# Editing a nanobody against a TonB family protein

Target, a TonB family protein from Cellulophaga: MLYNHTMKKIYVLALLFLAFQNVATAQQETIIEEIEIREVEDVEEMTEIPFSVLDIAPLFPGCENDSSEDKKDCFQQKIFDHISANFIYPEEAKKNNIQGRVFSRFIIDGTGKITNITVRGPHELLENEAKRITALIPNMLEPGQHGGEIVRTLYSIPLTFKL

Starting nanobody, numbered sequentially like the target: EVQLVESGGGLVQPGGSLRLSCAASGVTLDDGTMGWFRQAPGKGREFVATHSSIGGRGRTNYADSVKGRFTISRDNAGNSVYLQMNSLRAEDTAVYYCLFVPFEDGDFFSLVPYWGQGTQVTVSS

All structures and binding effects here come from computation, not measurement.

## CDR3 and the CDR2 arginines

Problem: Up, down or flat: how does editing the binder's CDR3, Phe108 to Ile and Pro113 to Val, affect predicted binding?

Solution: Sharply down. Phe108 lies against target Phe80, Ile83 and Pro158, and Pro113 against target Ser52 and Val53. The variant has no reliable pose, and either edit could be responsible.

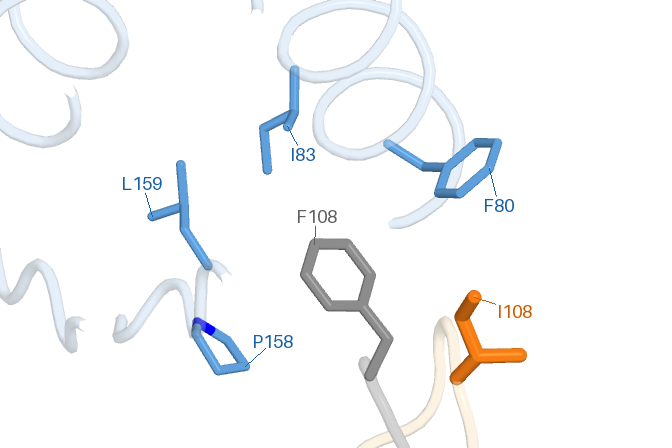
Phe108 to Ile, overlaid on the earlier pose near target Phe80, Ile83 and Pro158, with the old side chain gray, the new orange and the target blue. In every panel, a dashed line is a polar contact in that particular model; only those that persist from model to model count as bonds in the text.

Problem: How do Leu99 to Ile and Phe103 to Tyr, both in CDR3, affect the modelled bound state?

Solution: It is greatly destabilised. Leu99 meets target Val53, while binder Phe103 meets the target's Phe103, Arg105 and Ser156. With the variant's placement uncertain, the effects of earlier branching and an added hydroxyl cannot be separated.

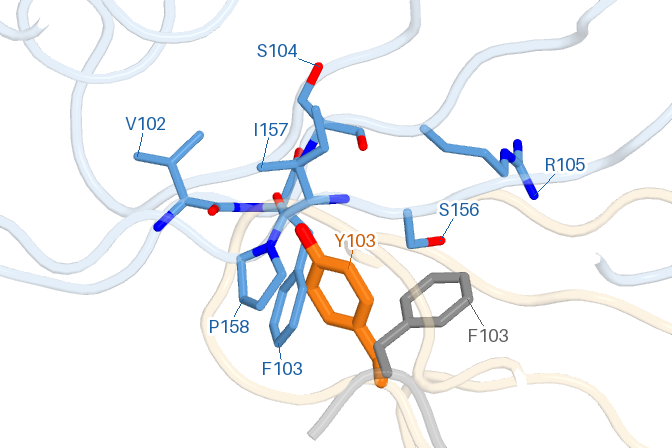
Phe103 to Tyr, overlaid on the earlier pose near target Phe103, Arg105 and Ser156.

Problem: Would Arg57 to Ser with Arg59 to Ile, in CDR2, be worth keeping?

Solution: No, predicted binding declines. Arg57 only grazes target Arg120, whereas Arg59 forms a salt bridge with target Glu48, despite lying near the like-charged target Arg105. Losing that bridge may be the cost, but the edits come together and yield no trustworthy pose.

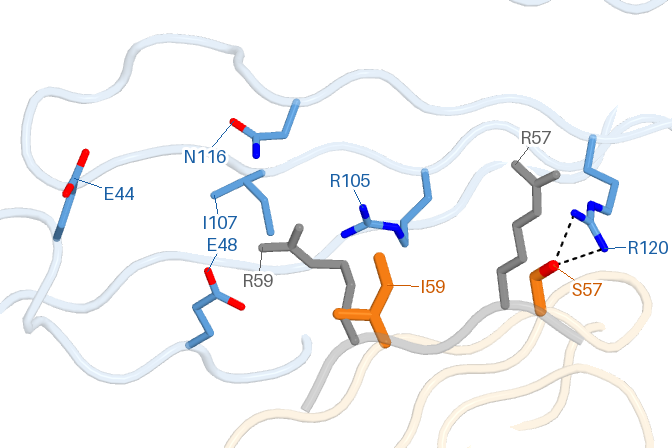
Arg57 to Ser and Arg59 to Ile, with target Glu48, Arg105 and Arg120.

Problem: How does binder Phe103 to Trp affect the computed favourability of binding?

Solution: It drops steeply. No dependable pose emerges, but the larger ring may fit poorly among target Phe103, Arg105 and Ser156.

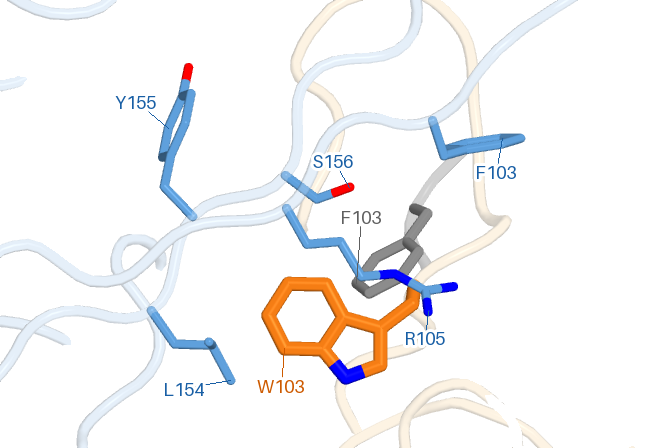
Phe103 to Trp, with target Phe103, Arg105 and Ser156.

## Along CDR3 and into CDR2

Problem: Does predicted binding survive Leu99 to Val and Phe109 to Tyr intact?

Solution: No, it weakens. Valine shortens the side chain facing target Val53, and tyrosine adds a hydroxyl to the CDR3 ring resting on the nonpolar target Ile79 and Phe80. Either could hurt, and the pose is too uncertain to say which.

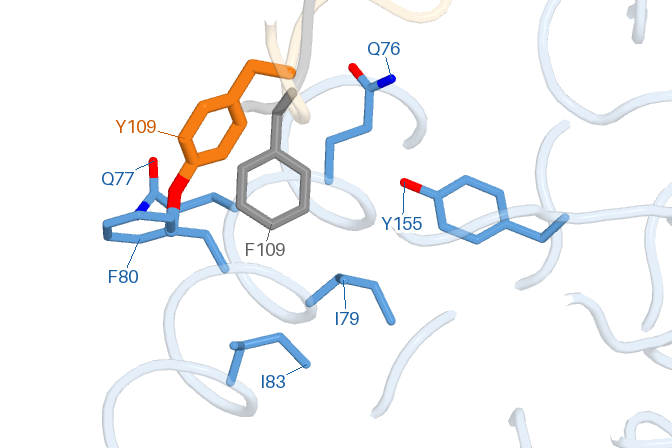
Phe109 to Tyr, with target Ile79, Phe80 and Ile83.

Problem: Up, down or flat: what do Leu99 to Ile and Leu111 to Tyr do to predicted binding?

Solution: Far down. These CDR3 leucines touch target Val53 and Tyr155 respectively, and the variant cannot be placed reliably. Position 99 is again suspect, though not yet edited alone.

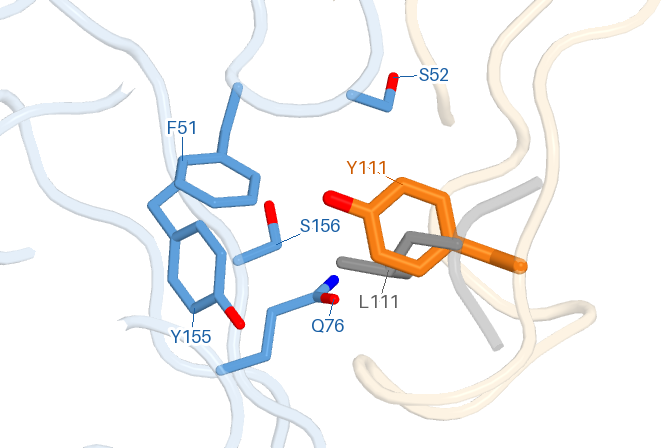
Leu111 to Tyr, with target Ser52, Tyr155 and Ser156.

Problem: How would you characterise the impact of Leu99 to Met on the modelled bound state?

Solution: It is strongly destabilised, with no convincing pose. Methionine is also hydrophobic, so the contact with target Val53 probably depends on leucine's particular shape.

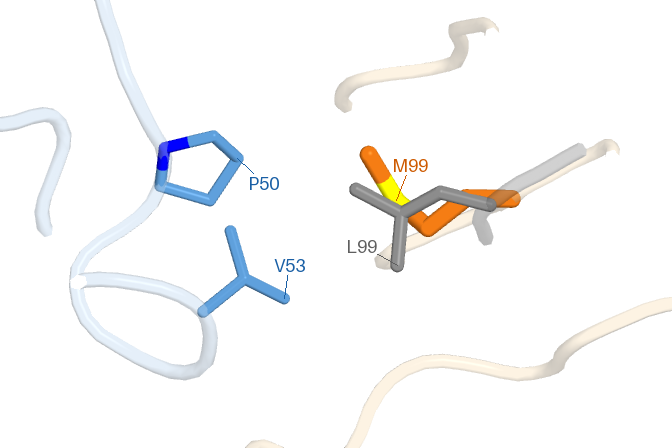
Leu99 to Met, with target Pro50 and Val53.

Problem: If Leu111 to Gln were adopted, would it be worth keeping?

Solution: Yes, predicted binding improves greatly, and this variant replaces the starting design as the incumbent. Glutamine keeps leucine's packing against target Tyr155 and adds a hydrogen bond to the backbone of target Ser156. A backbone hydrogen bond with target Ser52 also appears. The amide probably helps by pairing with a target strand in a way leucine cannot.

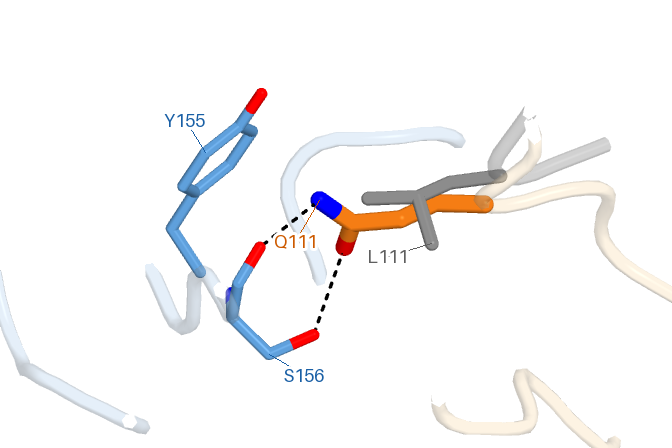
Leu111 to Gln, with target Tyr155 and Ser156.

Problem: How is the computed favourability of binding affected by binder Ser52 to Glu, in CDR2, with Phe108 to Thr?

Solution: It goes up, and both edits join the incumbent. Where serine hydrogen-bonds to target Arg105, glutamate forms a salt bridge, still touching target Leu154. Threonine gives up Phe108's packing around target Phe80, Ile83 and Pro158. The pose shifts, bringing binder Thr50 onto target Pro50. Charge pairing is a plausible source of the gain, but neither edit is tested alone.

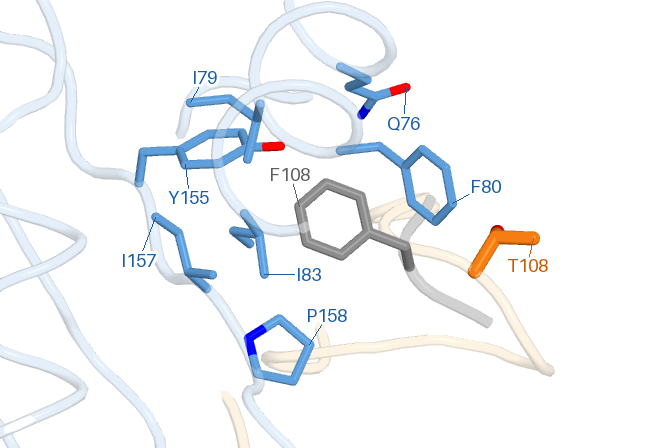
Phe108 to Thr, with target Phe80, Ile83 and Pro158.

Problem: Does predicted binding survive binder Phe103 to Leu?

Solution: Yes, essentially intact, though the incumbent stays. Leucine still meets target Phe103 but loses target Ser156, while contacts elsewhere come and go. An aromatic ring seems dispensable here.

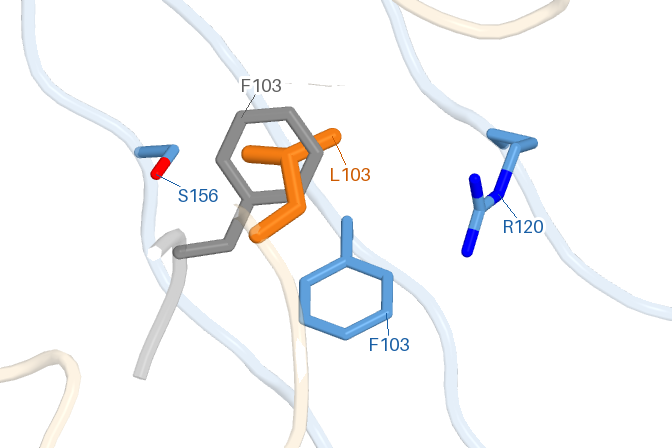
Phe103 to Leu, with target Phe103 and Ser156.

Problem: Up, down or flat: how does Gln111 to Phe affect predicted binding?

Solution: Steeply down. The backbone hydrogen bond with target Ser52 remains, but the bond to target Ser156's backbone gives way to packing on that residue and target Phe103, and the pose moves. Nonpolar contact appears a poor substitute for the amide.

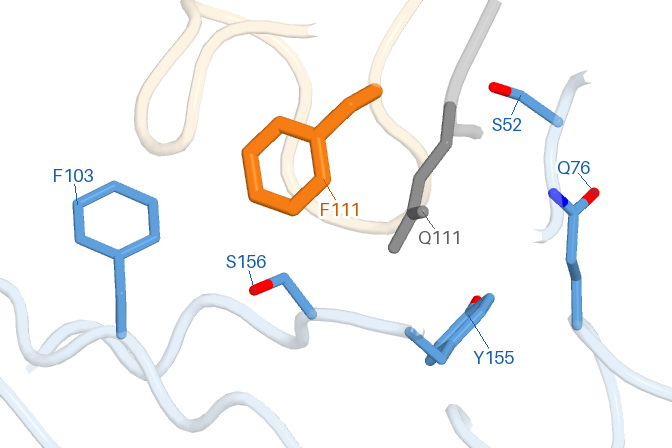
Gln111 to Phe, with target Ser52, Phe103 and Ser156.

## CDR2 and CDR1

Problem: What does Ile54 to Gly, in CDR2, do to the modelled bound state?

Solution: It is greatly destabilised. Isoleucine rests on target Phe103, Arg105 and Thr118, whereas glycine merely brushes target Arg105 and Arg120, and the binder shifts. This strand surface apparently needs a side chain to cover it.

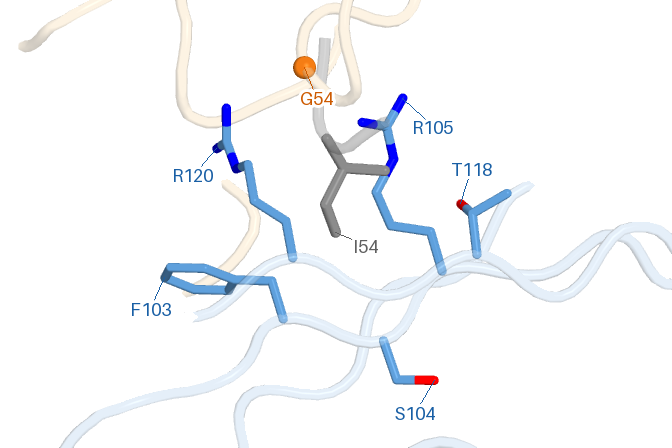
Ile54 to Gly, with target Phe103, Arg105 and Thr118.

Problem: Would Thr50 to Ser, also in CDR2, be worth keeping?

Solution: No, predicted binding declines. Threonine touches target Pro50, while serine makes no lasting contact. The missing methyl group likely supplies that packing in this pose.

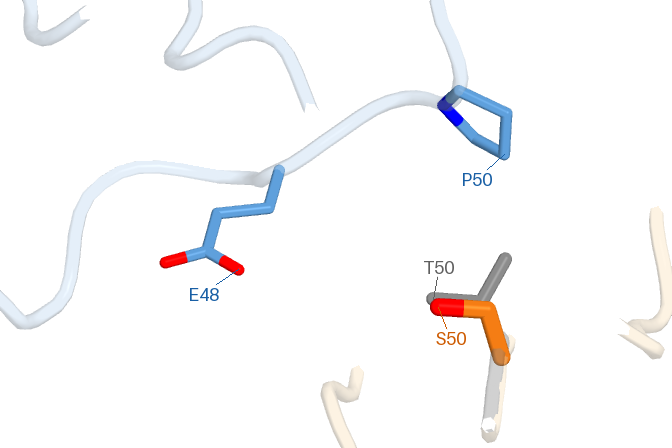
Thr50 to Ser, with target Glu48 and Pro50.

Problem: How do Asp31 to Thr, in CDR1, and binder Phe103 to Tyr affect the computed favourability of binding?

Solution: It goes down. Threonine loses aspartate's salt bridge with target Arg120. Tyrosine keeps the packing on target Phe103 and Ser156 and gains a backbone hydrogen bond with the latter. The lost bridge is the more visible cost, although this pairing cannot prove it responsible.

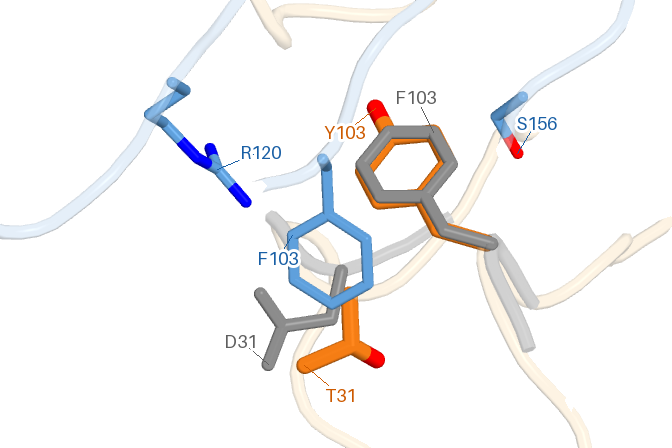
Asp31 to Thr and Phe103 to Tyr, with target Phe103, Arg120 and Ser156.

Problem: Does predicted binding come through Gly55 to Gln, in CDR2, intact?

Solution: No, it weakens severely. Glycine hardly reaches target Thr118. Glutamine lies against target Arg120, but the pose shifts, and binder Asp30 loses its backbone hydrogen bond with that arginine. The loop may need glycine's small size or flexibility.

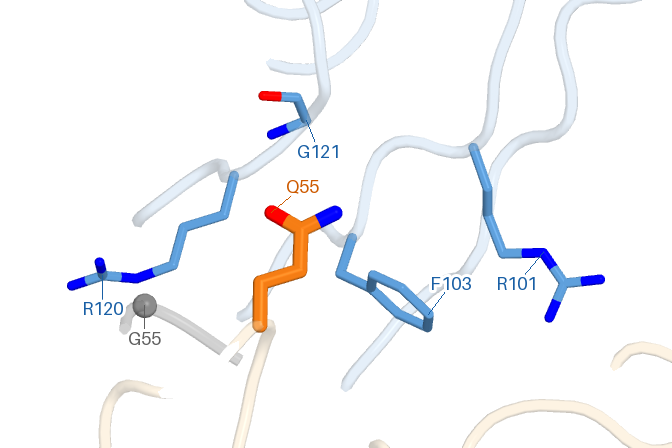
Gly55 to Gln, with the old binder overlaid on the new pose near target Phe103 and Arg120.

Problem: Up, down or flat: how does Thr33 to Leu, in CDR1, affect predicted binding?

Solution: Far down. Threonine touches target Leu154, whereas leucine meets target Pro50 in an altered pose. Binder Asp31 loses its salt bridge with target Arg120, and binder Arg57 approaches that same positive charge. The added bulk probably disturbs the neighbouring contacts.

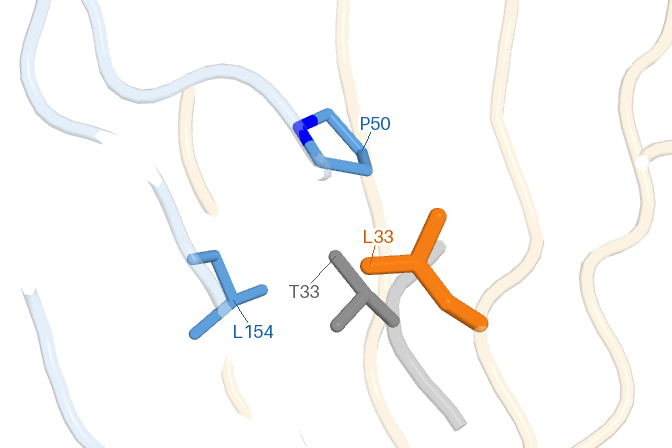
Thr33 to Leu, with target Pro50 and Leu154.

Problem: How would you characterise the impact of Ile54 to Phe on the modelled bound state?

Solution: It is stabilised, and the variant becomes the incumbent. Phenylalanine keeps isoleucine's contacts with target Phe103, Arg105 and Thr118 and extends to target Val119 and Arg120. Binder Thr33 gains a hydrogen bond to target Arg105 and touches target Pro50, which binder Thr50 leaves. A broad ring plausibly suits this surface of aromatic and arginine side chains, consistent with glycine's poor result.

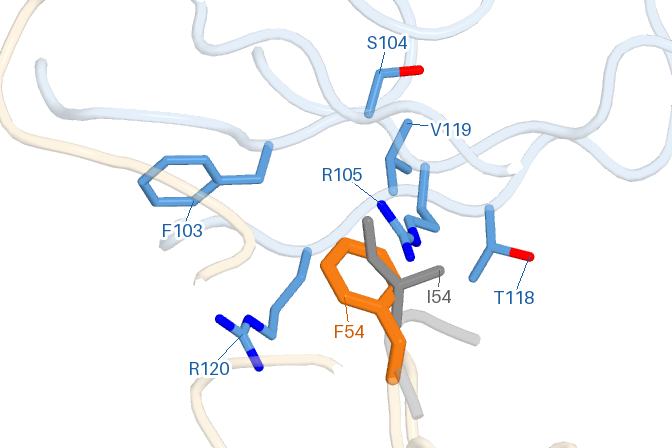
Ile54 to Phe, with target Phe103, Arg105, Thr118, Val119 and Arg120.

## What this target wants

The best design carries Ser52 to Glu, Ile54 to Phe, Phe108 to Thr and Leu111 to Gln. It is predicted to bind far better than the start, with a confidently modelled interface.

Final sequence: EVQLVESGGGLVQPGGSLRLSCAASGVTLDDGTMGWFRQAPGKGREFVATHESFGGRGRTNYADSVKGRFTISRDNAGNSVYLQMNSLRAEDTAVYYCLFVPFEDGDTFSQVPYWGQGTQVTVSS

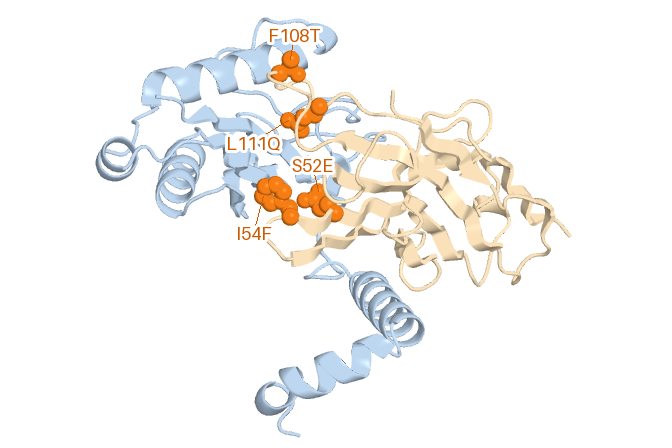
The final complex, with the target pale blue, the binder pale orange and the edited side chains as orange spheres.

The predictions favor an amide at binder position 111, reaching target Ser156's backbone, and a broad hydrophobic ring at 54, covering the strands around target Arg105 and Arg120. Complementary charges accompany them: binder Glu52 pairs with target Arg105, binder Arg59 with target Glu41 and Glu48, and binder Glu104 and Asp107 with target Arg101. None of these pairs is tested in isolation.

Nonpolar packing carries much of the rest. Binder Phe109 covers the patch around target Ile79, Phe80 and Ile83, allowing position 108 to be small, at least alongside Glu52. Binder Leu99, Pro113, Phe37 and Trp115 surround target Val53. Binder position 103 accepts phenylalanine or leucine.

The predictions argue against replacing binder Leu99, adding bulk at 33 or 55, trimming 50 or 54, and placing tryptophan at 103 or an aromatic ring at 111.